Student: What is the starting design, and how does it sit on its target?

Tutor: It is an antibody Fv against a RING-type E3 ubiquitin transferase from Emiliania huxleyi, possibly just one domain of that protein.

Target: PELLEQLQCPLSLDFMKDPVMAASGQTYERAAIEKWLAMGKRTDPMSGQQLEHTDLVPNVLVRSL

Starting design: VH: QVQLVQSGAEVKKPGSSVKVSCKASGGTIALHQISWVRQAPGQGLEWMGWINAFMGKTNYAQKFQGRVIITADESSNTAYMELNSLKSEDTAVYYCAKLGREPGSGGGNYAIGGNDIWGQGTMVTVSS VL: DIVLTQTPLSLPVSLGDQASISCRSSQSLLHSNGYNYLHWYLQKPGQSPKLLIYKASNRASGVPDRFSGSGSGTDFTLKISRVEAEDLGVYFCSQQYVRSSATFGAGTKLELK

Predicted structure:
């Protein structure tokens, strides 16, 4: 049950189909975090941490669940 | 910590509309799911709907569909609930509330399903 | 719509008593993720509701351990092991899965005998 909670995107509140990790180390649904970045935002939406870059890395572990 | 502060009490005539505001501090309102819940005098709690402004989604209770409009303004960090075609039965205290979250492993935050932060309530009285 | 039925509607107690409040749902609240999306709130006179228990059995931040929730599926219980004066008020159960609609029970008034 705890692992299933890891599958929810903090922004969309929905099951992640394409989980990606932001520079902050936080994992989001790709479409949701891409929308945030497309608005010109450069902070982590949940923590407020400044992002060092905007590259998004697939989270293979979360995706395999 | 997020706090929600609502606009002041209102007295309205039947047939008019009311727009109640819910201003957030300590967080960004557009990133949260904000529900509106009302309570008529001496009665229980009645869910009206919610908004998730960032995701562009709303959900309205069937009873209020067509009469309620829930919005959010990112620049003022404020959510709004507008109820149209007011009737005496709409006399109630109107609350805004934020969906709660808890940290999870892997750096995510998970919705808990319940509302953990509530505004102070706004009394709306509808009378002729 | 999911109907929540609370019993009793009024629960007179003495301070120090154990109190038990029931909430029964017209449909199972057990989600496929293994959690029951049933929550409990306390509303003290003149105040906003306060979340006590979420997902059937988890205490919200700052809630004393004398409060406990249990149950699964359609039948849920809130217990208070030793009622204190600050616990008096109306208790509501509520169902809501994250992005779903929500409903509330009619409330149970916990009051002094």
């Amino acid at each position: 049950p705890e692992l299933l909670e890891q599958l929810q995107c903090p922004l969309s509140l929905d099951f992640m189909k394409d989980p990606v990790m932001a520079a902050s180390g936080q994992t989001y649904e790709r479409a949701a975090i891409e929308k945030w970045l497309a608005m010109g935002k450069r902070t982590d939406p949940m923590s407020g941490q400044q992002l060092e870059h905007t590259d998004l890395v697939p989270n293979v572990l979360v995706r395999s669940l | 910590q997020v706090q929600l502060v609502q606009s002041g009490a209102e007295v309205k005539k039947p047939g008019s509309s009311v727009k109640v505001s819910c201003k957030a501090s300590g967080g960004t309102i557009a990133l949260h799911q904000i529900s509106w819940v009302r309570q008529a005098p001496g009665q229980g709690l009645e869910w009206m709907g919610w908004i998730n402004a960032f995701m562009g989604k709303t959900n309205y209770a069937q009873k209020f569909q067509g009469r309620v409009i829930i919005t959010a303004d990112e620049s003022s960090n404020t959510a709004y609930m507008e109820l149209n075609s007011l009737k005496s039965e709409d006399t109630a205290v109107y609350y805004c509330a934020k969906l709660g979250r808890e940290p999870g492993s892997g750096g995510g935050n998970y919705a808990i399903g319940g509302n953990d932060i509530w505004g102070q309530g706004t009394m709306v009285t509808v009378s002729s | 719509d999911i109907v929540l039925t609370q019993t009793p509607l009024s629960l007179p107690v003495s301070l120090g008593d154990q109190a038990s409040i029931s909430c029964r749902s017209s449909q199972s609240l057990l989600h496929s993720n293994g959690y029951n999306y049933l929550h409990w709130y306390l509303q003290k006179p003149g105040q906003s509701p306060k979340l006590l228990i979420y997902k059937a059995s988890n205490r919200a931040s700052g809630v004393p351990d004398r409060f406990s929730g249990s149950g699964s599926g359609t039948d849920f219980t809130l217990k208070i092991s030793r009622v204190e004066a600050e616990d008096l008020g109306v208790y509501f159960c509520s169902q809501q899965y994250v992005r779903s609609s929500a409903t509330f029970g009619a409330g149970t008034k916990l009051e002094l005998k």

Nothing here is measured: every structure and every effect on binding is a computed prediction. Numbering is sequential along each chain, not by an antibody scheme. Binder residues carry VH or VL, and the rest are the target's.

VH CDR-H1 and CDR-H2 lie against the target's L11 to L13, P45 and the helix bearing K35, W36 and M39. CDR-H3 reaches E5, Q6, Q8, P10 and M46. VL meets the N-terminal end, L13 and D14. Each step mutates the best design so far, the parent.

Student: VH E102, in CDR-H3, sits near the like-charged target E5. Does VH E102→K increase predicted binding, decrease it or leave it unchanged?

Tutor: It is essentially unchanged, so the parent stays. The lysine finds no steady partner, and VL R99 stops packing against target D14. The repulsion apparently costs little.

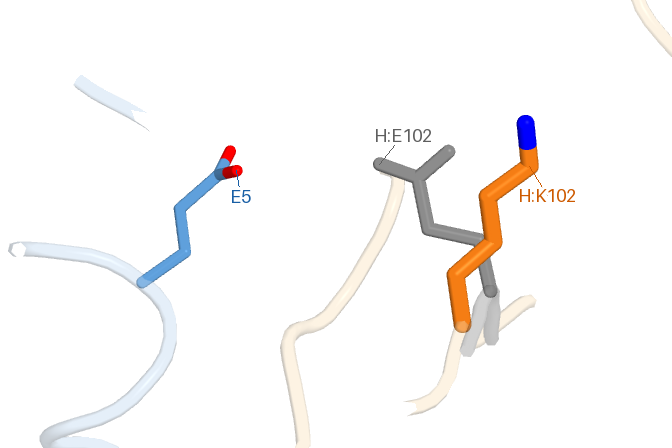
VH E102→K beside target E5, with the old side chain gray, the new one orange and the target's residues blue. Dashes in these pictures mark polar contacts in a single prediction; some don't hold up in repeat predictions, and the text doesn't count them.

Student: VH Y110, also in CDR-H3, packs against target E5, Q6 and Q8 and hydrogen-bonds to the Q6 backbone. Should VH Y110→D make the binder stick better?

Tutor: No, predicted binding is worse, and we drop it. The aspartate holds no lasting contact and the pose shifts. VL Y97 gains target F15, but VH L31, F54 and M55 lose P45, M39 and L11, respectively. A short acid probably cannot replace the ring's packing, especially near acidic E5.

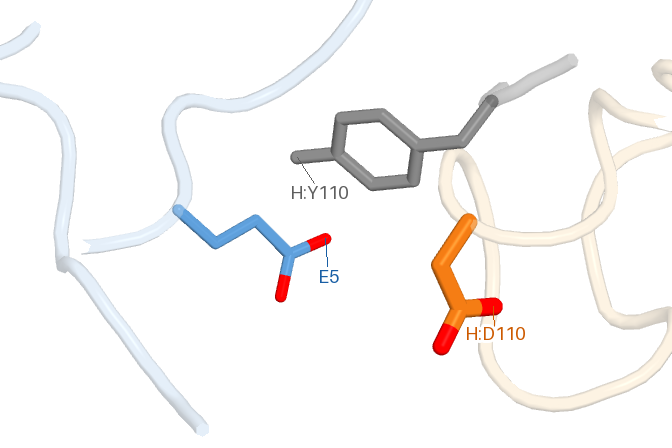
VH Y110→D with target E5, the old binder laid onto the new pose.

Student: VH R101, in CDR-H3, hydrogen-bonds to the target P10 backbone and packs on M46. True or false: VH R101→V and the parent are expected to bind about equally?

Tutor: True, so the parent stays. Valine packs against P10 and M46 in a shifted pose. VH L31 gains target L11 and VH L99 gains L13, while VH S105 loses its hydrogen bond to Q6. Nonpolar contact seems to compensate for the lost polar bonds.

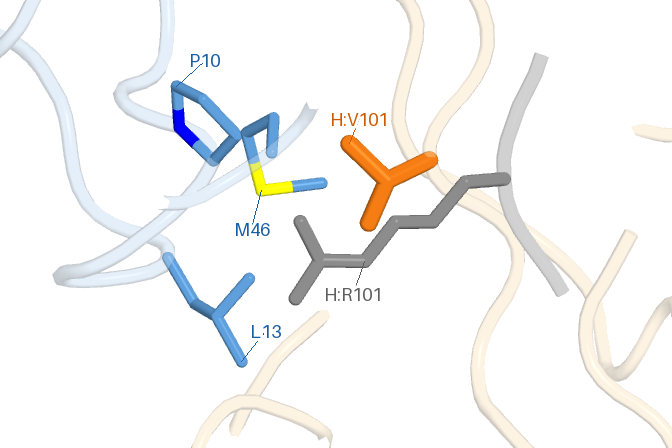
VH R101→V with target P10, L13 and M46.

Student: VH L31, in CDR-H1, rests on target W36 and P45. Does VH L31→Y bring stronger predicted binding?

Tutor: No, it weakens greatly and is discarded. The complex cannot be placed with confidence, so contacts offer no explanation. Tyrosine may be too bulky or polar for this spot.

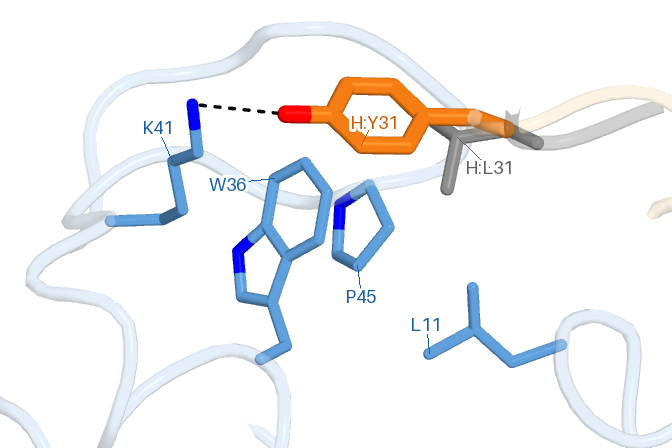
VH L31→Y with target L11, W36, K41 and P45.

Student: VL R99, in CDR-L3, packs on target L13 and D14, hydrogen-bonds to the L13 backbone and forms a salt bridge with D14. Is VL R99→G predicted to disrupt association?

Tutor: No, it is about the same, and the parent stays. Glycine makes no steady contact, and VH Y110 stops packing on target Q8. The arginine's bonds may barely repay the cost of shedding water and immobilizing a long side chain.

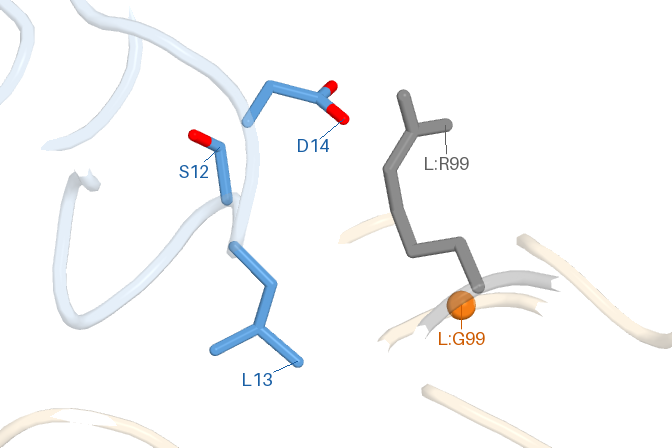
VL R99→G with target S12, L13 and D14.

Student: VH G56, in CDR-H2, has no steady contact with the target. How would you classify the predicted effect of VH G56→D?

Tutor: Binding increases, and this becomes the parent. The aspartate forms a salt bridge with target K35. The gain likely comes from adding an opposite charge beside that helix without giving up an existing contact.

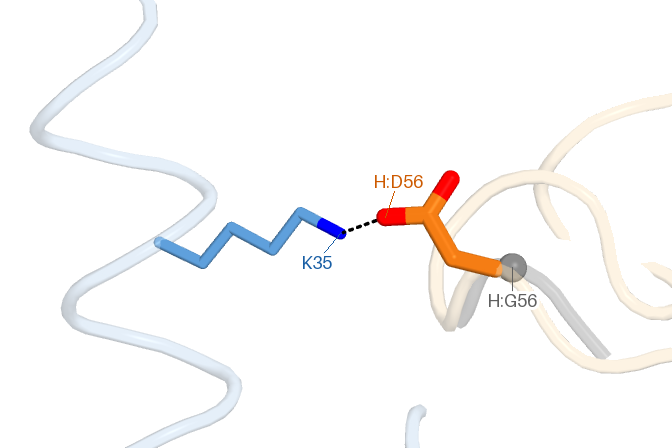
VH G56→D with target K35.

Student: In this parent, VL R99 still holds target L13 and D14. Is VL R99→G expected to help now?

Tutor: No, predicted binding stays roughly where it is, and we keep arginine. Glycine again loses those contacts, but VH K57 now forms a salt bridge with D14, which may partly compensate.

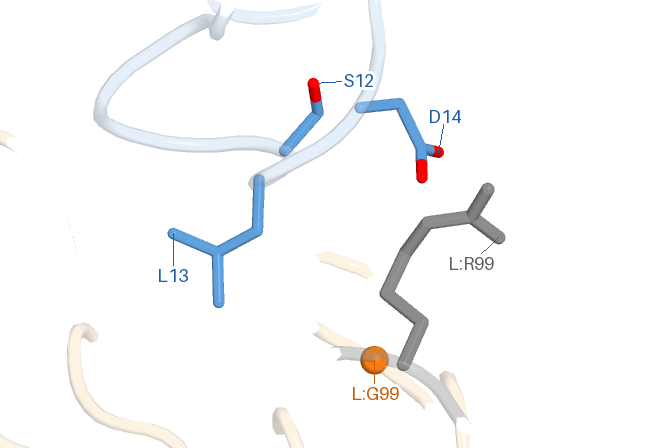
VL R99→G in the VH D56 background, with target S12, L13 and D14.

Student: Back to VH L31, on target W36 and P45. My claim is that VH L31→Q matches the parent in predicted binding. True or false?

Tutor: False; it is far worse, so leucine stays. Glutamine hydrogen-bonds to the P45 backbone and touches M46, but no longer packs on W36. VH M55 loses target L11, and the VH D56 salt bridge goes. Taken with tyrosine, this suggests the spot needs a nonpolar side chain of about leucine's size.

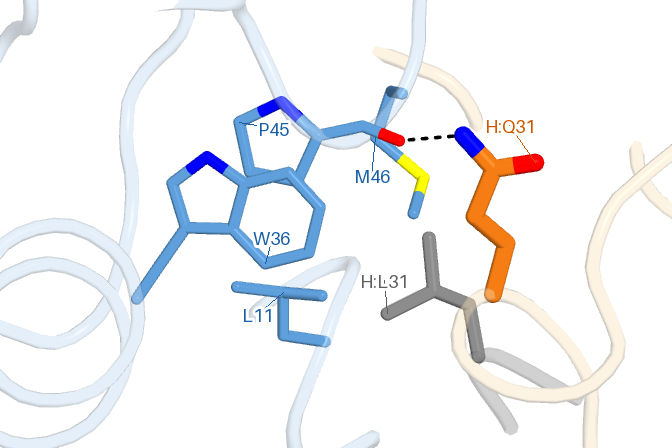
VH L31→Q with target L11, W36, P45 and M46.

Student: VH R101 still meets the target P10 backbone and M46. Should VH R101→P strengthen binding?

Tutor: No, predicted binding falls steeply, and we drop it. The binder adopts a different pose, with no steady target contact from the proline. Since valine is tolerated, the likely problem is proline's constrained backbone and missing amide hydrogen, which could reshape CDR-H3.

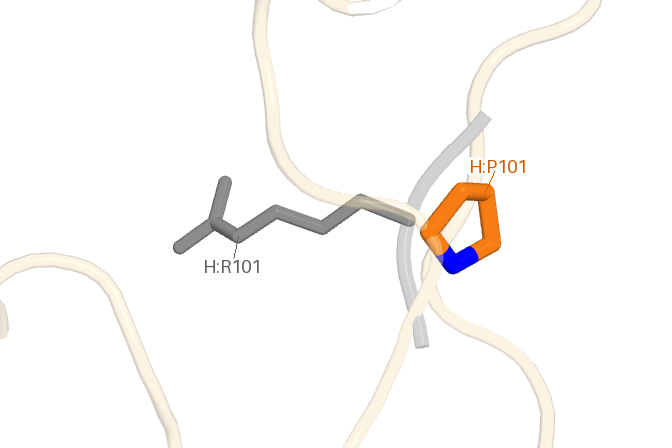
VH R101→P, with the old binder laid onto the new pose and no target residue close enough to draw.

Student: Would VL R99→M, replacing the arginine on target L13 and D14, disrupt the modelled association?

Tutor: No, it is largely unaffected, and the parent stays. Methionine keeps the packing on L13 but gives up the polar bonds and D14. As with glycine, little seems to depend on this side chain.

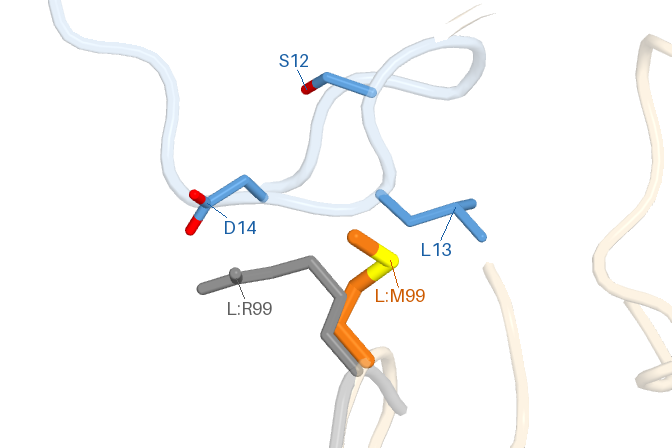
VL R99→M with target S12, L13 and D14.

Student: VH F54, in CDR-H2, packs on target L11, K35, W36 and M39, and makes a backbone hydrogen bond with K35. With VH F54→L, does predicted binding rise, fall or hold?

Tutor: It rises, and the mutation joins VH D56 in the parent. Leucine packs on just L11 and K35. Framework residue VH E74 gains target M39, while VH M55 loses L11. The contacts alone don't explain the gain, though a smaller side chain may fit more easily against the helix.

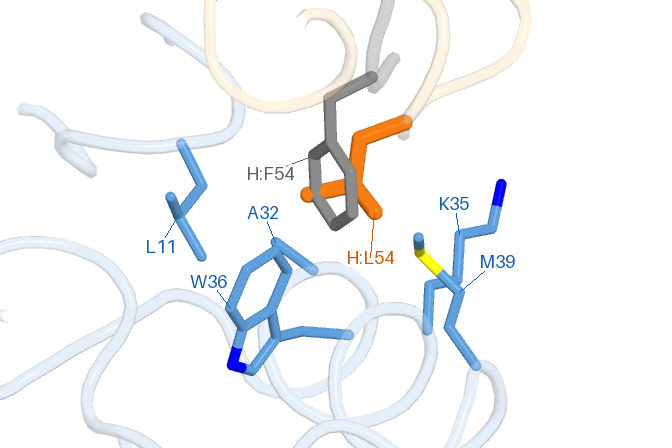
VH F54→L with target L11, A32, K35, W36 and M39.

Student: VL Y35, in CDR-L1, lies against target P1 and E5. Is VL Y35→K expected to make the binder stick better?

Tutor: No, predicted binding hardly moves, so tyrosine stays. The lysine only grazes E5. An opposite charge nearby evidently does not guarantee a salt bridge.

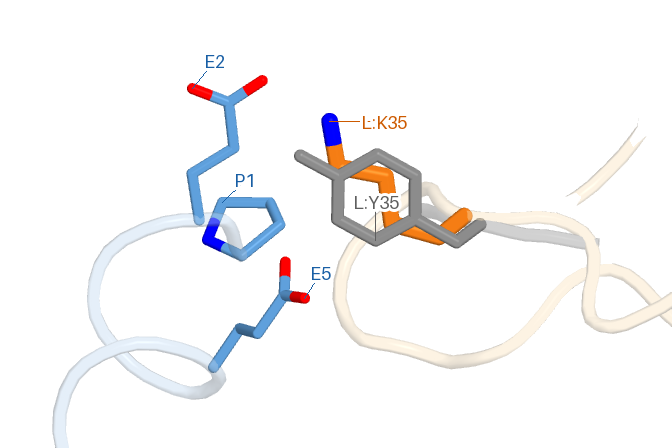
VL Y35→K with target P1, E2 and E5.

Student: VH L54 now packs on target L11 and K35. True or false: VH L54→Y leaves predicted binding about equal?

Tutor: False; it is far worse, and leucine stays. Tyrosine keeps that packing and hydrogen-bonds to the backbone of A32 and W36, with a main-chain bond to K35 too. But VH N52 loses its bond to the target L11 backbone, VH M55 loses A32 and VH E74 loses M39. With leucine ahead of both aromatics, a ring probably crowds this site, and the hydroxyl may worsen the fit.

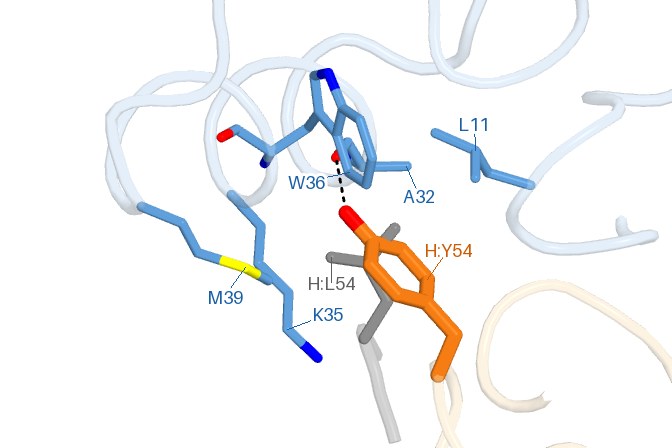
VH L54→Y with target L11, A32, K35, W36 and M39.

Student: VH N109, in CDR-H3, packs on target M46 in this parent. Does VH N109→S give stronger computed binding?

Tutor: No, it roughly matches the parent, which we keep. Serine only brushes P10 and M46, so asparagine's packing probably contributes little.

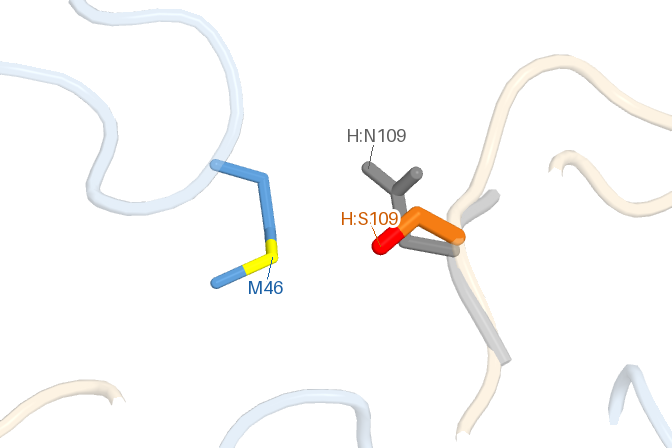
VH N109→S with target M46.

Student: Is VL Y35→H, replacing the tyrosine on target P1 and E5, predicted to disrupt association?

Tutor: No, it is much the same, and the parent stays. Histidine trades the packing for a hydrogen bond to E5. With lysine also neutral, this position seems permissive.

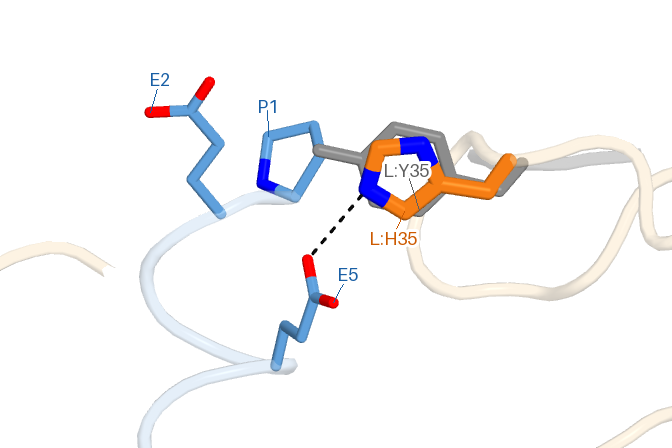
VL Y35→H with target P1, E2 and E5.

Student: VL V98, in CDR-L3, packs on target L13. Is predicted binding increased, decreased or unchanged by VL V98→P?

Tutor: Increased, so it becomes the parent. Proline makes only light contact with L13, but CDR-H3 rearranges its contacts. VH R101 and Y110 gain packing on target P10, and VH N109 on Q6. VH S105 stops packing on E2, and VH Y110 and E102 both leave E5. The benefit is probably indirect, perhaps from a stiffer CDR-L3 helping the neighboring loop settle.

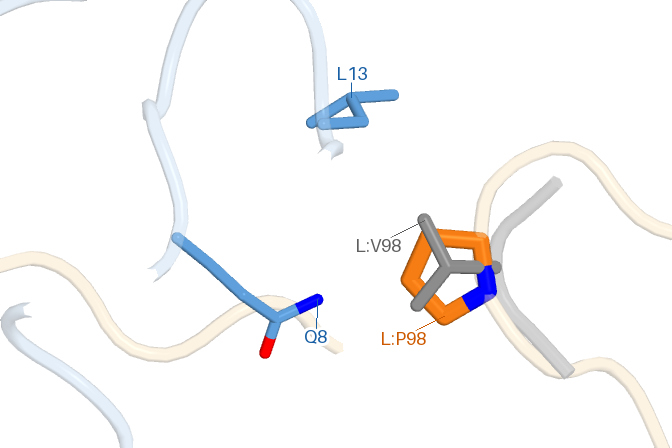
VL V98→P with target Q8 and L13.

Student: Which design comes out best overall?

Tutor: The one carrying VH G56→D, VH F54→L and VL V98→P. Its predicted binding is far better than the start's, with moderate confidence in the interface.

Final design: VH: QVQLVQSGAEVKKPGSSVKVSCKASGGTIALHQISWVRQAPGQGLEWMGWINALMDKTNYAQKFQGRVIITADESSNTAYMELNSLKSEDTAVYYCAKLGREPGSGGGNYAIGGNDIWGQGTMVTVSS VL: DIVLTQTPLSLPVSLGDQASISCRSSQSLLHSNGYNYLHWYLQKPGQSPKLLIYKASNRASGVPDRFSGSGSGTDFTLKISRVEAEDLGVYFCSQQYPRSSATFGAGTKLELK

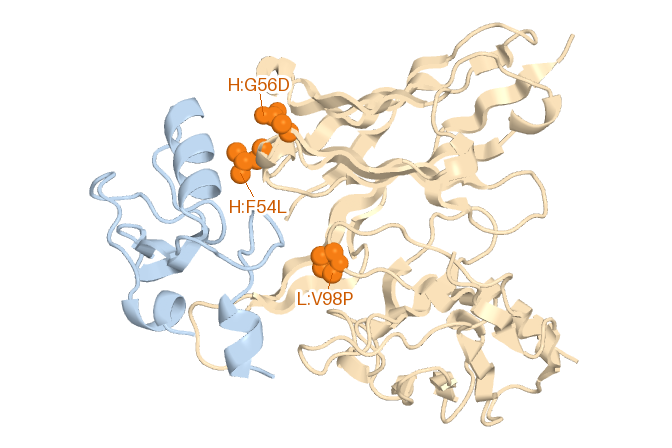
The whole final complex, with the target pale blue, the binder pale orange and the side chains that differ from the start as orange spheres.

Student: So what does this target want from a binder?

Tutor: The predictions favor well-fitted nonpolar packing around target L11, K35, W36 and P45, supplied by leucines at VH 31 and VH 54, with an acid at VH 56 to pair with K35. They favor tyrosine over aspartate at VH 110, where the ring ends up against target P10, Q26 and M46, and proline over valine at VL 98.

The substitutions tried at VL 35, VL 99, VH 102 and VH 109 matter little, and VH 101 accepts arginine or valine. The predictions argue against proline at VH 101, tyrosine or glutamine at VH 31, and aromatic rings at VH 54. On that nonpolar patch, new hydrogen bonds do not appear to make up for a poorer fit.